# Reshaping a minibinder for EthD

The target is the ethyl tert-butyl ether degradation protein EthD, from Pseudomonadota.

Target sequence: MIKMTLLIVRKAGTSFDEFKDYWVNKHLPIVQAVPEVAQYSRRYVQQYNTRSSPDHTPAAQFDGIAEAWFDSLEDALALVNSDNWINIIKKDDLNFLDVARTQMMLSEEKTFD

Starting binder: SKEKLEELFEEFLELFQDFISFTQSKSPDSLYNFLELYYISFLDDLKVAIEEDEEEDEEELEEFMEELLEEFMEEAKEIVEEQIKKNQ

The two are predicted to dock like this:
Amino acid sequence: MIKMTLLIVRKAGTSFDEFKDYWVNKHLPIVQAVPEVAQYSRRYVQQYNTRSSPDHTPAAQFDGIAEAWFDSLEDALALVNSDNWINIIKKDDLNFLDVARTQMMLSEEKTFD
Amino acid sequence: SKEKLEELFEEFLELFQDFISFTQSKSPDSLYNFLELYYISFLDDLKVAIEEDEEEDEEELEEFMEELLEEFMEEAKEIVEEQIKKNQ
């Protein structure tokens, strides 16, 4: 199982509440309408930074995390390299993300109970 | 300040260079598409930096911002064109 993790920095000049609202209410429907998303990804999770951290640990500089799961690396690459990813999803990212500072990792996932 | 705007310019140009160096996209259209994305992100940061500056003339900073945007476009285009040549 492959996981895509996006480490998200919000668009400059937007409040945290504006960022969350756009992501769930505007961006998410756009993403869900892209056929390759349903074809290749299995699960999608949005994490919003609570902006709280213990005193002994530096706070994360990211505003949120997007997580998506894929059966294989091939499927993940098929989505992120598609025309719809570039021309629809990445274009909409400009409305609420700092595209230059947002990072992505594709990783193997192991779960331990 | 103009110094802050120059720091953003250098930071974004380095971010773009690093990204282009690691990208697996070989399509010229895709590379120019990425340039547009970075340009807009740079513009957004510049605008916020100008709004937050209390010491310098806003109109003067906006003129400087336009100069930096033109320079970013010119240098970023060269980075893309170099990558296109490498991909041939």
């Amino acid at each position: 199982m492959i996981k895509m993790t996006l480490l998200i920095v919000r668009k400059a000049g937007t409040s945290f509440d504006e960022f969350k609202d756009y992501w769930v209410n505007k961006h998410l429907p756009i993403v869900q309408a892209v056929p390759e998303v349903a074809q290749y990804s299995r699960r999608y999770v949005q994490q919003y930074n609570t902006r709280s951290s213990p005193d002994h640990t530096p706070a994360a500089q990211f505003d949120g995390i997007a997580e998506a799961w894929f059966d294989s690396l091939e499927d993940a690459l098929a989505l992120v390299n598609s025309d719809n990813w570039i021309n629809i999803i990445k274009k909409d990212d400009l409305n609420f993300l700092d595209v230059a500072r947002t990072q992505m990792m594709l990783s193997e996932e192991k779960t331990f109970d | 300040s103009k110094e802050k705007l120059e720091e953003l310019f250098e930071e974004f140009l380095e971010l773009f260079q690093d990204f282009i160096s690691f990208t697996q996209s070989k399509s010229p259209d895709s590379l120019y598409n990425f340039l547009e994305l970075y340009y807009i992100s740079f513009l957004d940061d510049l605008k916020v930096a100008i709004e937050e500056d209390e010491e310098e003339d806003e109109e003067e900073l906006e003129e400087f911002m336009e100069e930096l945007l033109e320079e970013f476009m010119e240098e970023a285009k060269e980075i893309v064109e170099e990558q296109i040549k490498k991909n041939q």

None of these binders has been made or tested, and every structure and outcome here is computed.

## The binder's first two helices

Problem: What does S41D, in the binder's second helix, do to the starting design?

Solution: Predicted binding is reduced. The model cannot place the binder reliably with either serine or aspartate, so there are no contacts to explain the difference. The starting design remains the running best.

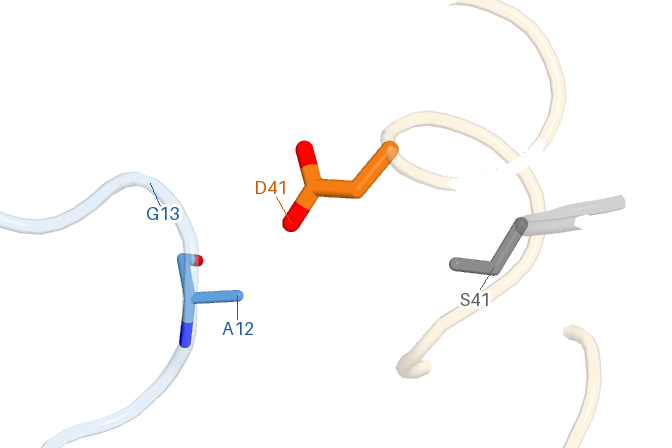
S41D near target A12 and G13, with the old binder overlaid on the new pose; close-ups show old side chains in gray, new ones in orange and target residues in blue. The close-ups each come from a single predicted structure, whose polar contacts are dashed; only those that persist from model to model count as bonds in the text.

Problem: How does the binder fare with F22N, in its first helix?

Solution: It is more likely to bind, by the model, and becomes the running best. The small, polar asparagine makes no lasting contact with the target, so any benefit of removing the aromatic ring is probably indirect.

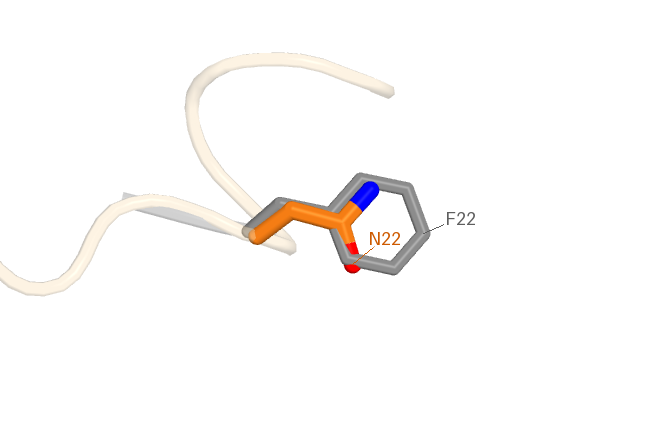
F22N, with no target residue near enough to be shown.

## Around target L94 to R101

Problem: What follows from D45N, which removes a charge from the second helix?

Solution: Predicted binding is improved, and N45 is carried forward. Binder D45 forms a salt bridge with target R101 but lies near the negative D98. Neutral asparagine hydrogen-bonds to both, which plausibly keeps a polar link without the repulsion. Binder S41 also gains hydrogen bonds to the backbone of target V99 and A100, and binder D44 settles against target K11.

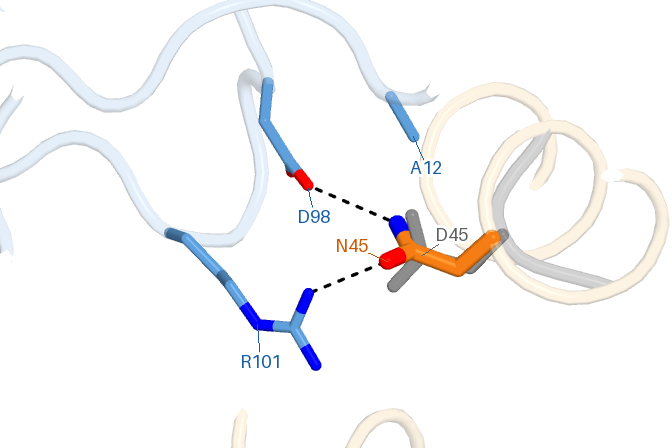
D45N with target A12, D98 and R101.

Problem: Does changing leucine for its isomer matter, as in L37I on the second helix?

Solution: The variant is inferior by the score and is set aside. Both side chains rest on target L94 and V99, but binder D44 loses its contact with target K11. Isoleucine branches closer to the backbone and may shift how the helix sits.

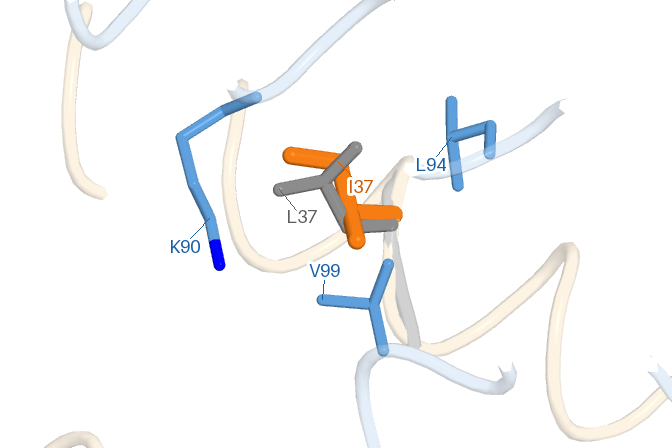
L37I with target K90, L94 and V99.

Problem: What does S41D do now that the binder carries N22 and N45?

Solution: The modelled interaction gets much weaker, so serine stays. Binder S41 hydrogen-bonds to target D98 and to the backbone of V99 and A100, and it lies against A100. With aspartate, the model finds no dependable binding position. A negative charge beside D98 is a possible cause, at least in this background.

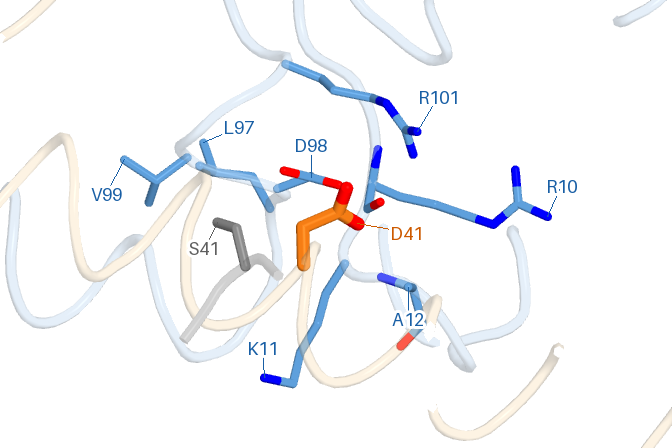
S41D overlaid on the earlier design's pose, with target residues including L97, D98, V99 and R101.

Problem: And what if S41D arrives together with S30K, earlier in the same helix?

Solution: The pair is superior by the score and becomes the running best. Binder S30 has no stable target contact, whereas the longer K30 hydrogen-bonds to the backbone of target N81. Binder D41 keeps the backbone bonds to target V99 and A100 and presses against D98 and V99, despite sharing a charge with D98. Binder N33 and F34 now meet target I86, and binder L37 reaches target K91.

Only K30 separates this variant from the previous one, so it may supply a second anchor that lets the interface accommodate D41. S30K is never tried alone.

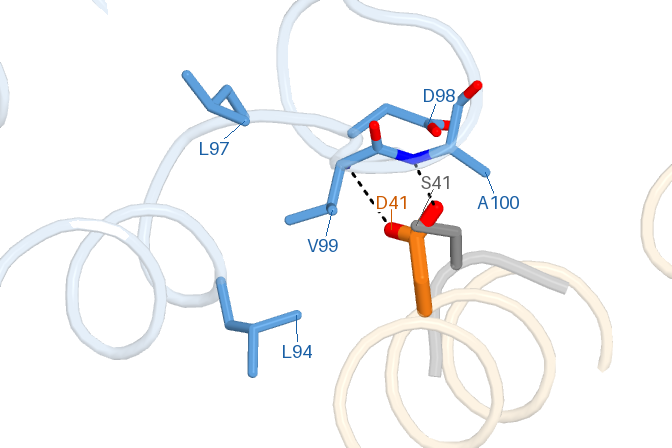
S41D with target L94, L97, D98, V99 and A100.

Problem: What happens when the second helix takes both L37Q and N45G?

Solution: The binder is far less likely to bind, by the model, and neither replacement is kept. Binder L37 lies against target K90, K91 and L94, and binder N45 hydrogen-bonds to target D98 and R101. The variant cannot be placed with confidence. Glutamine makes a greasy contact polar, while glycine removes a side chain and tends to loosen helices, so either or both could be responsible.

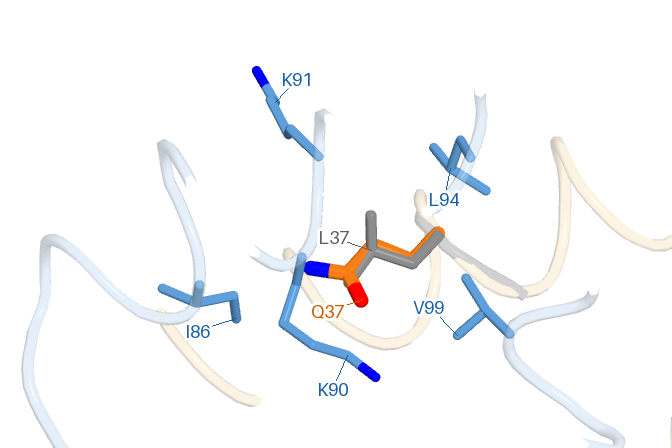
L37Q overlaid on the earlier design's pose, with target I86, K90, K91, L94 and V99.

## Side chains near target I86 and A100

Problem: What is the effect of trading a ring for a branched chain with F34L?

Solution: Predicted binding is reduced, so F34 stays. The binder's phenylalanine rests on target I86, while leucine makes no consistent contact, and neighbouring N33 loses I86 too. The smaller side chain seems to hold this end of the helix less securely.

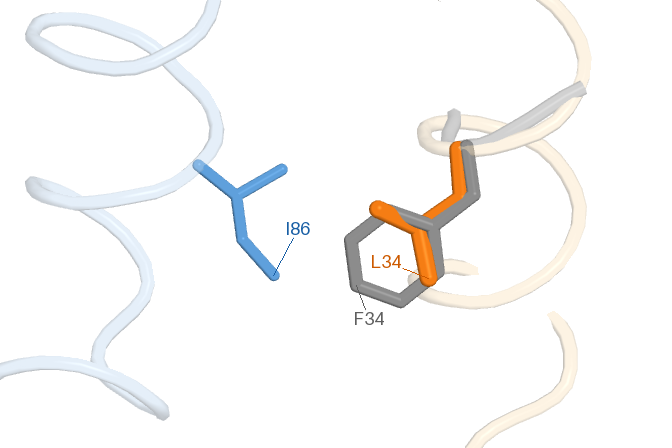
F34L with target I86.

Problem: How does L15M, in the first helix, compare with the running best?

Solution: It is inferior by the score and is dropped. Binder L15 touches target A100, and methionine touches both A100 and R101. The added contact does not explain the result, though methionine's flexibility may carry a cost.

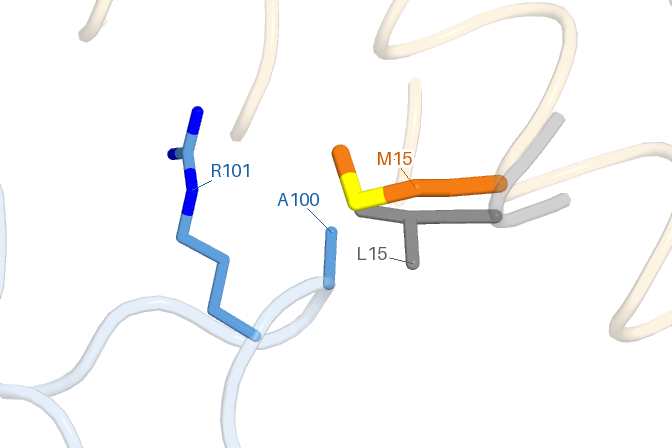
L15M with target A100 and R101.

Problem: What comes of Y38F, which removes a hydroxyl from the second helix?

Solution: The modelled interaction gets weaker, and tyrosine is retained. Either ring sits against target A100, but binder D44 again loses its packing on target K11. No hydrogen bond from the hydroxyl to the target is seen, so its role is unclear.

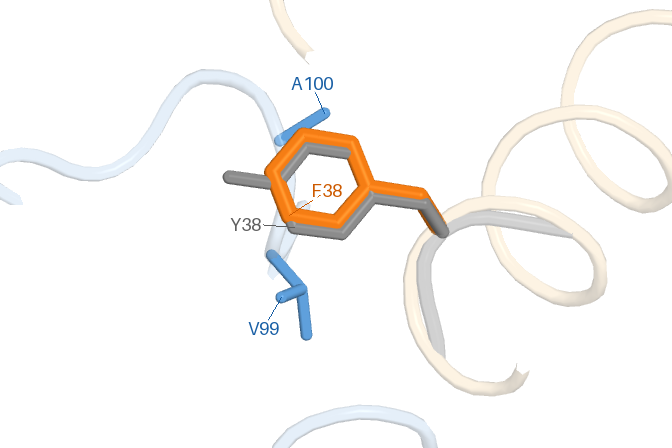
Y38F with target V99 and A100.

Problem: How does the second helix respond to the larger side chain of L37F?

Solution: This variant is less likely to bind, by the model, so L37 stays. Phenylalanine keeps leucine's contacts with target K90, K91 and L94 and adds I86. However, binder N33 loses target I86 and binder D44 loses its packing on target K11. The ring may gain its extra contact by disturbing the fit along the helix.

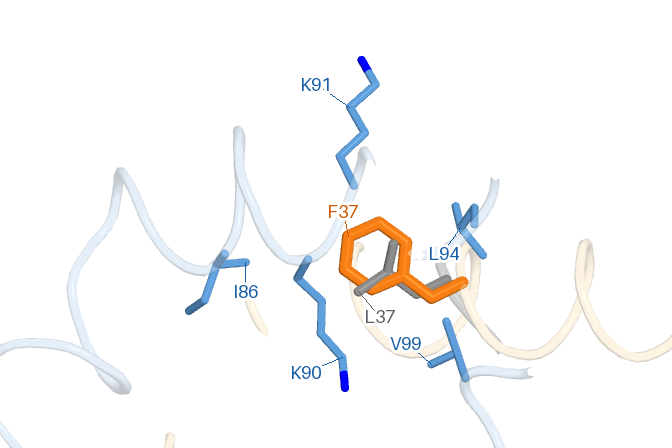
L37F with target I86, K90, K91, L94 and V99.

Problem: What do L8Y and D41Y, one in each of the first two helices, do together?

Solution: Predicted binding is sharply reduced, and both are discarded. Binder L8 only grazes target R101, while binder D41 fits against target D98 and the backbone of V99 and A100. With the tyrosines, no reliable arrangement emerges. Crowding at position 41 is plausible, but this trial cannot separate the two replacements.

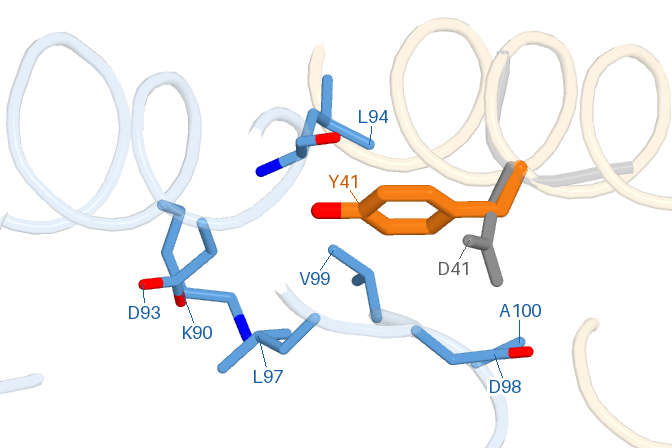
D41Y overlaid on the earlier design's pose, with target residues including L94, D98, V99 and A100.

Problem: What happens if L15I accompanies F34L?

Solution: Predicted binding is essentially unchanged, and the running best stands. Binder I15 touches target A100 as leucine does, L34 takes over phenylalanine's contact with target I86, and binder Y38 gains target V99. Since F34L alone scores lower, I15 appears to compensate. Leucine evidently can reach I86, depending on the rest of the binder.

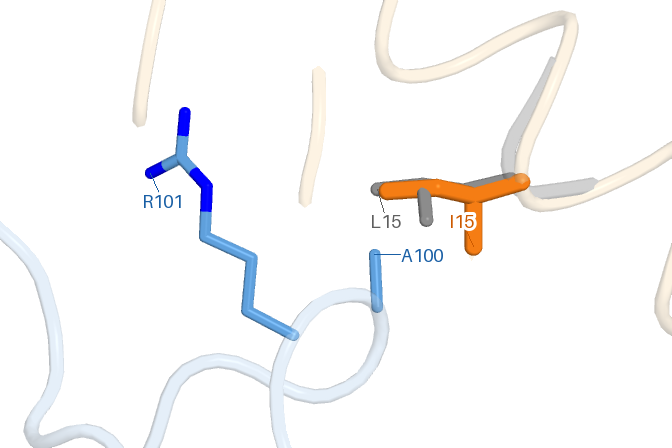
L15I with target A100 and R101.

## Around target D98 and R101

Problem: How does the first helix fare with E11L and F12V?

Solution: The pair is far inferior by the score and is not kept. Binder E11 forms a salt bridge with target R101, which the uncharged leucine merely brushes. Binder F12 covers target A100 and R101, whereas the short valine hardly reaches A100. Binder N45 also loses its hydrogen bond to R101, and binder N33 leaves target I86. The loosened hold on R101 is a likely cause, though the blame cannot be divided.

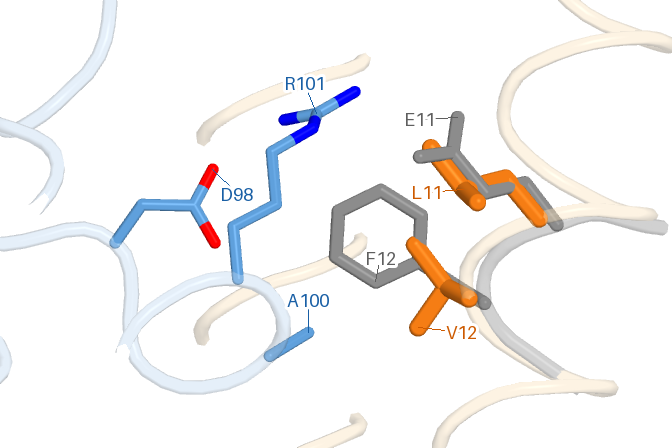
E11L and F12V with target D98, A100 and R101.

Problem: What does D41F do as a single replacement?

Solution: The modelled interaction gets far weaker, so D41 stays. Phenylalanine removes the like charge beside target D98, yet the model can no longer seat the binder. Its side chain cannot hydrogen-bond to the backbone of target V99 and A100, and it may be too large. Together with the D41Y variant, this suggests that the site needs a small polar residue.

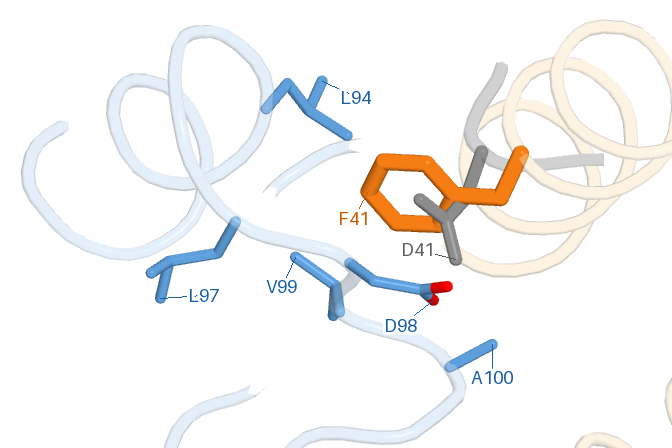
D41F with target L94, L97, D98, V99 and A100.

Problem: What results from L8R, near the start of the first helix?

Solution: Predicted binding is reduced, and L8 remains. The binder's leucine has only a glancing contact with target R101, and arginine puts a second positive charge beside it. Repulsion is a reasonable explanation. Further away, binder N33 loses target I86.

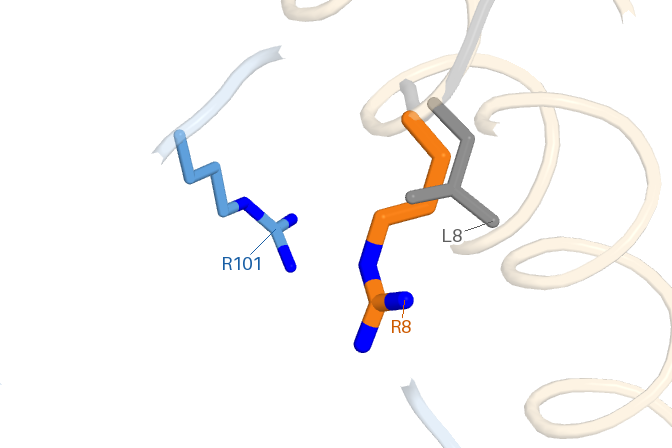
L8R with target R101.

## Along target I86 to V99

Problem: What does adding a hydroxyl through F34Y do?

Solution: The variant is superior by the score and becomes the running best. Tyrosine rests on target I86 just as phenylalanine does, and no new hydrogen bond appears, so the contacts leave the gain unexplained. A ring with a polar tip may suit a partly exposed position.

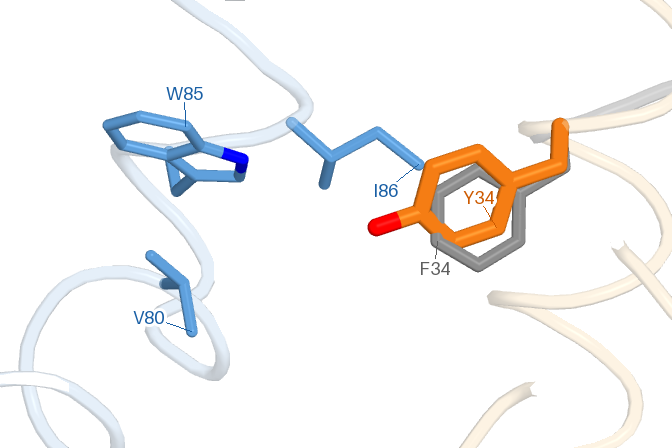
F34Y with target V80, W85 and I86.

Problem: How does the binder do with F12K in the first helix and L37I in the second?

Solution: It is more likely to bind, by the model, and both replacements are kept. Binder F12 lies against target A100 and R101. Lysine keeps A100 and forms a salt bridge with D98, although it also sits near the positive R101. Binder I37 retains leucine's contacts with target K90, K91 and L94 and trades I86 for V99.

Binder Y38 also gains target V99, while binder N33 loses I86, D41 stops packing against D98, and N45 loses its hydrogen bond to D98. The new salt bridge is an appealing explanation, since L37I alone scored lower earlier. That was a different background, however, so neither replacement can claim the credit.

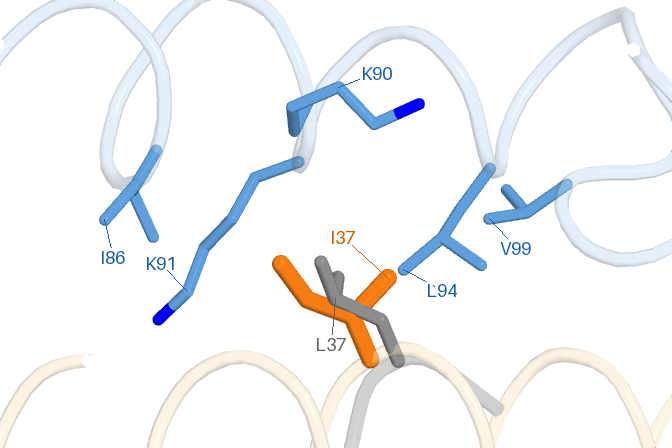
L37I with target I86, K90, K91, L94 and V99.

## What EthD wants from a binder

The overall best design carries F12K, F22N, S30K, F34Y, L37I, S41D and D45N. Its predicted binding is greatly improved over the start, and the model places it confidently.

Final binder: SKEKLEELFEEKLELFQDFISNTQSKSPDKLYNYLEIYYIDFLDNLKVAIEEDEEEDEEELEEFMEELLEEFMEEAKEIVEEQIKKNQ

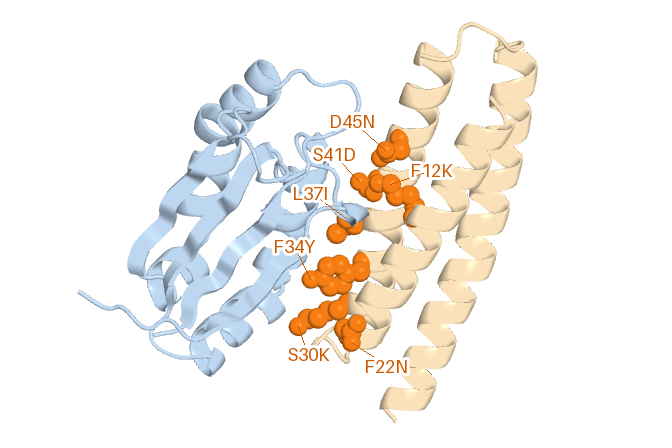
The whole final complex, with the target in pale blue, the binder in pale orange and the side chains that differ from the start as orange spheres.

The predictions favor a second helix with polar anchors on either side of a hydrophobic middle. At one end, binder K30 bonds to the backbone of target N81. In the middle, binder Y34, I37, Y38 and I40 together cover target I86, K90, K91, L94, V99 and A100. Tyrosine is preferred to phenylalanine at 34 and 38, and a branched aliphatic side chain suits 37.

Binder position 41 favors a small polar residue that bonds to the backbone of target V99 and A100, with aspartate scoring well only alongside K30. Beyond it, binder D44 forms a salt bridge with target K11, and binder V48 rests on target A12 and G13.

On the first helix, the predictions favor complementary charges, with binder E11 facing target R101 and binder K12 facing target D98, while binder L15 packs against A100 and R101. Asparagine is favored over the starting residues at 22 and 45, though neither is among the final design's main contacts.

The model argues against aromatic rings at binder positions 37 and 41, arginine at 8, methionine at 15, and the pairs L37Q with N45G and E11L with F12V. It also favors judging replacements in context, because one that scores poorly alone can belong to a higher-scoring combination.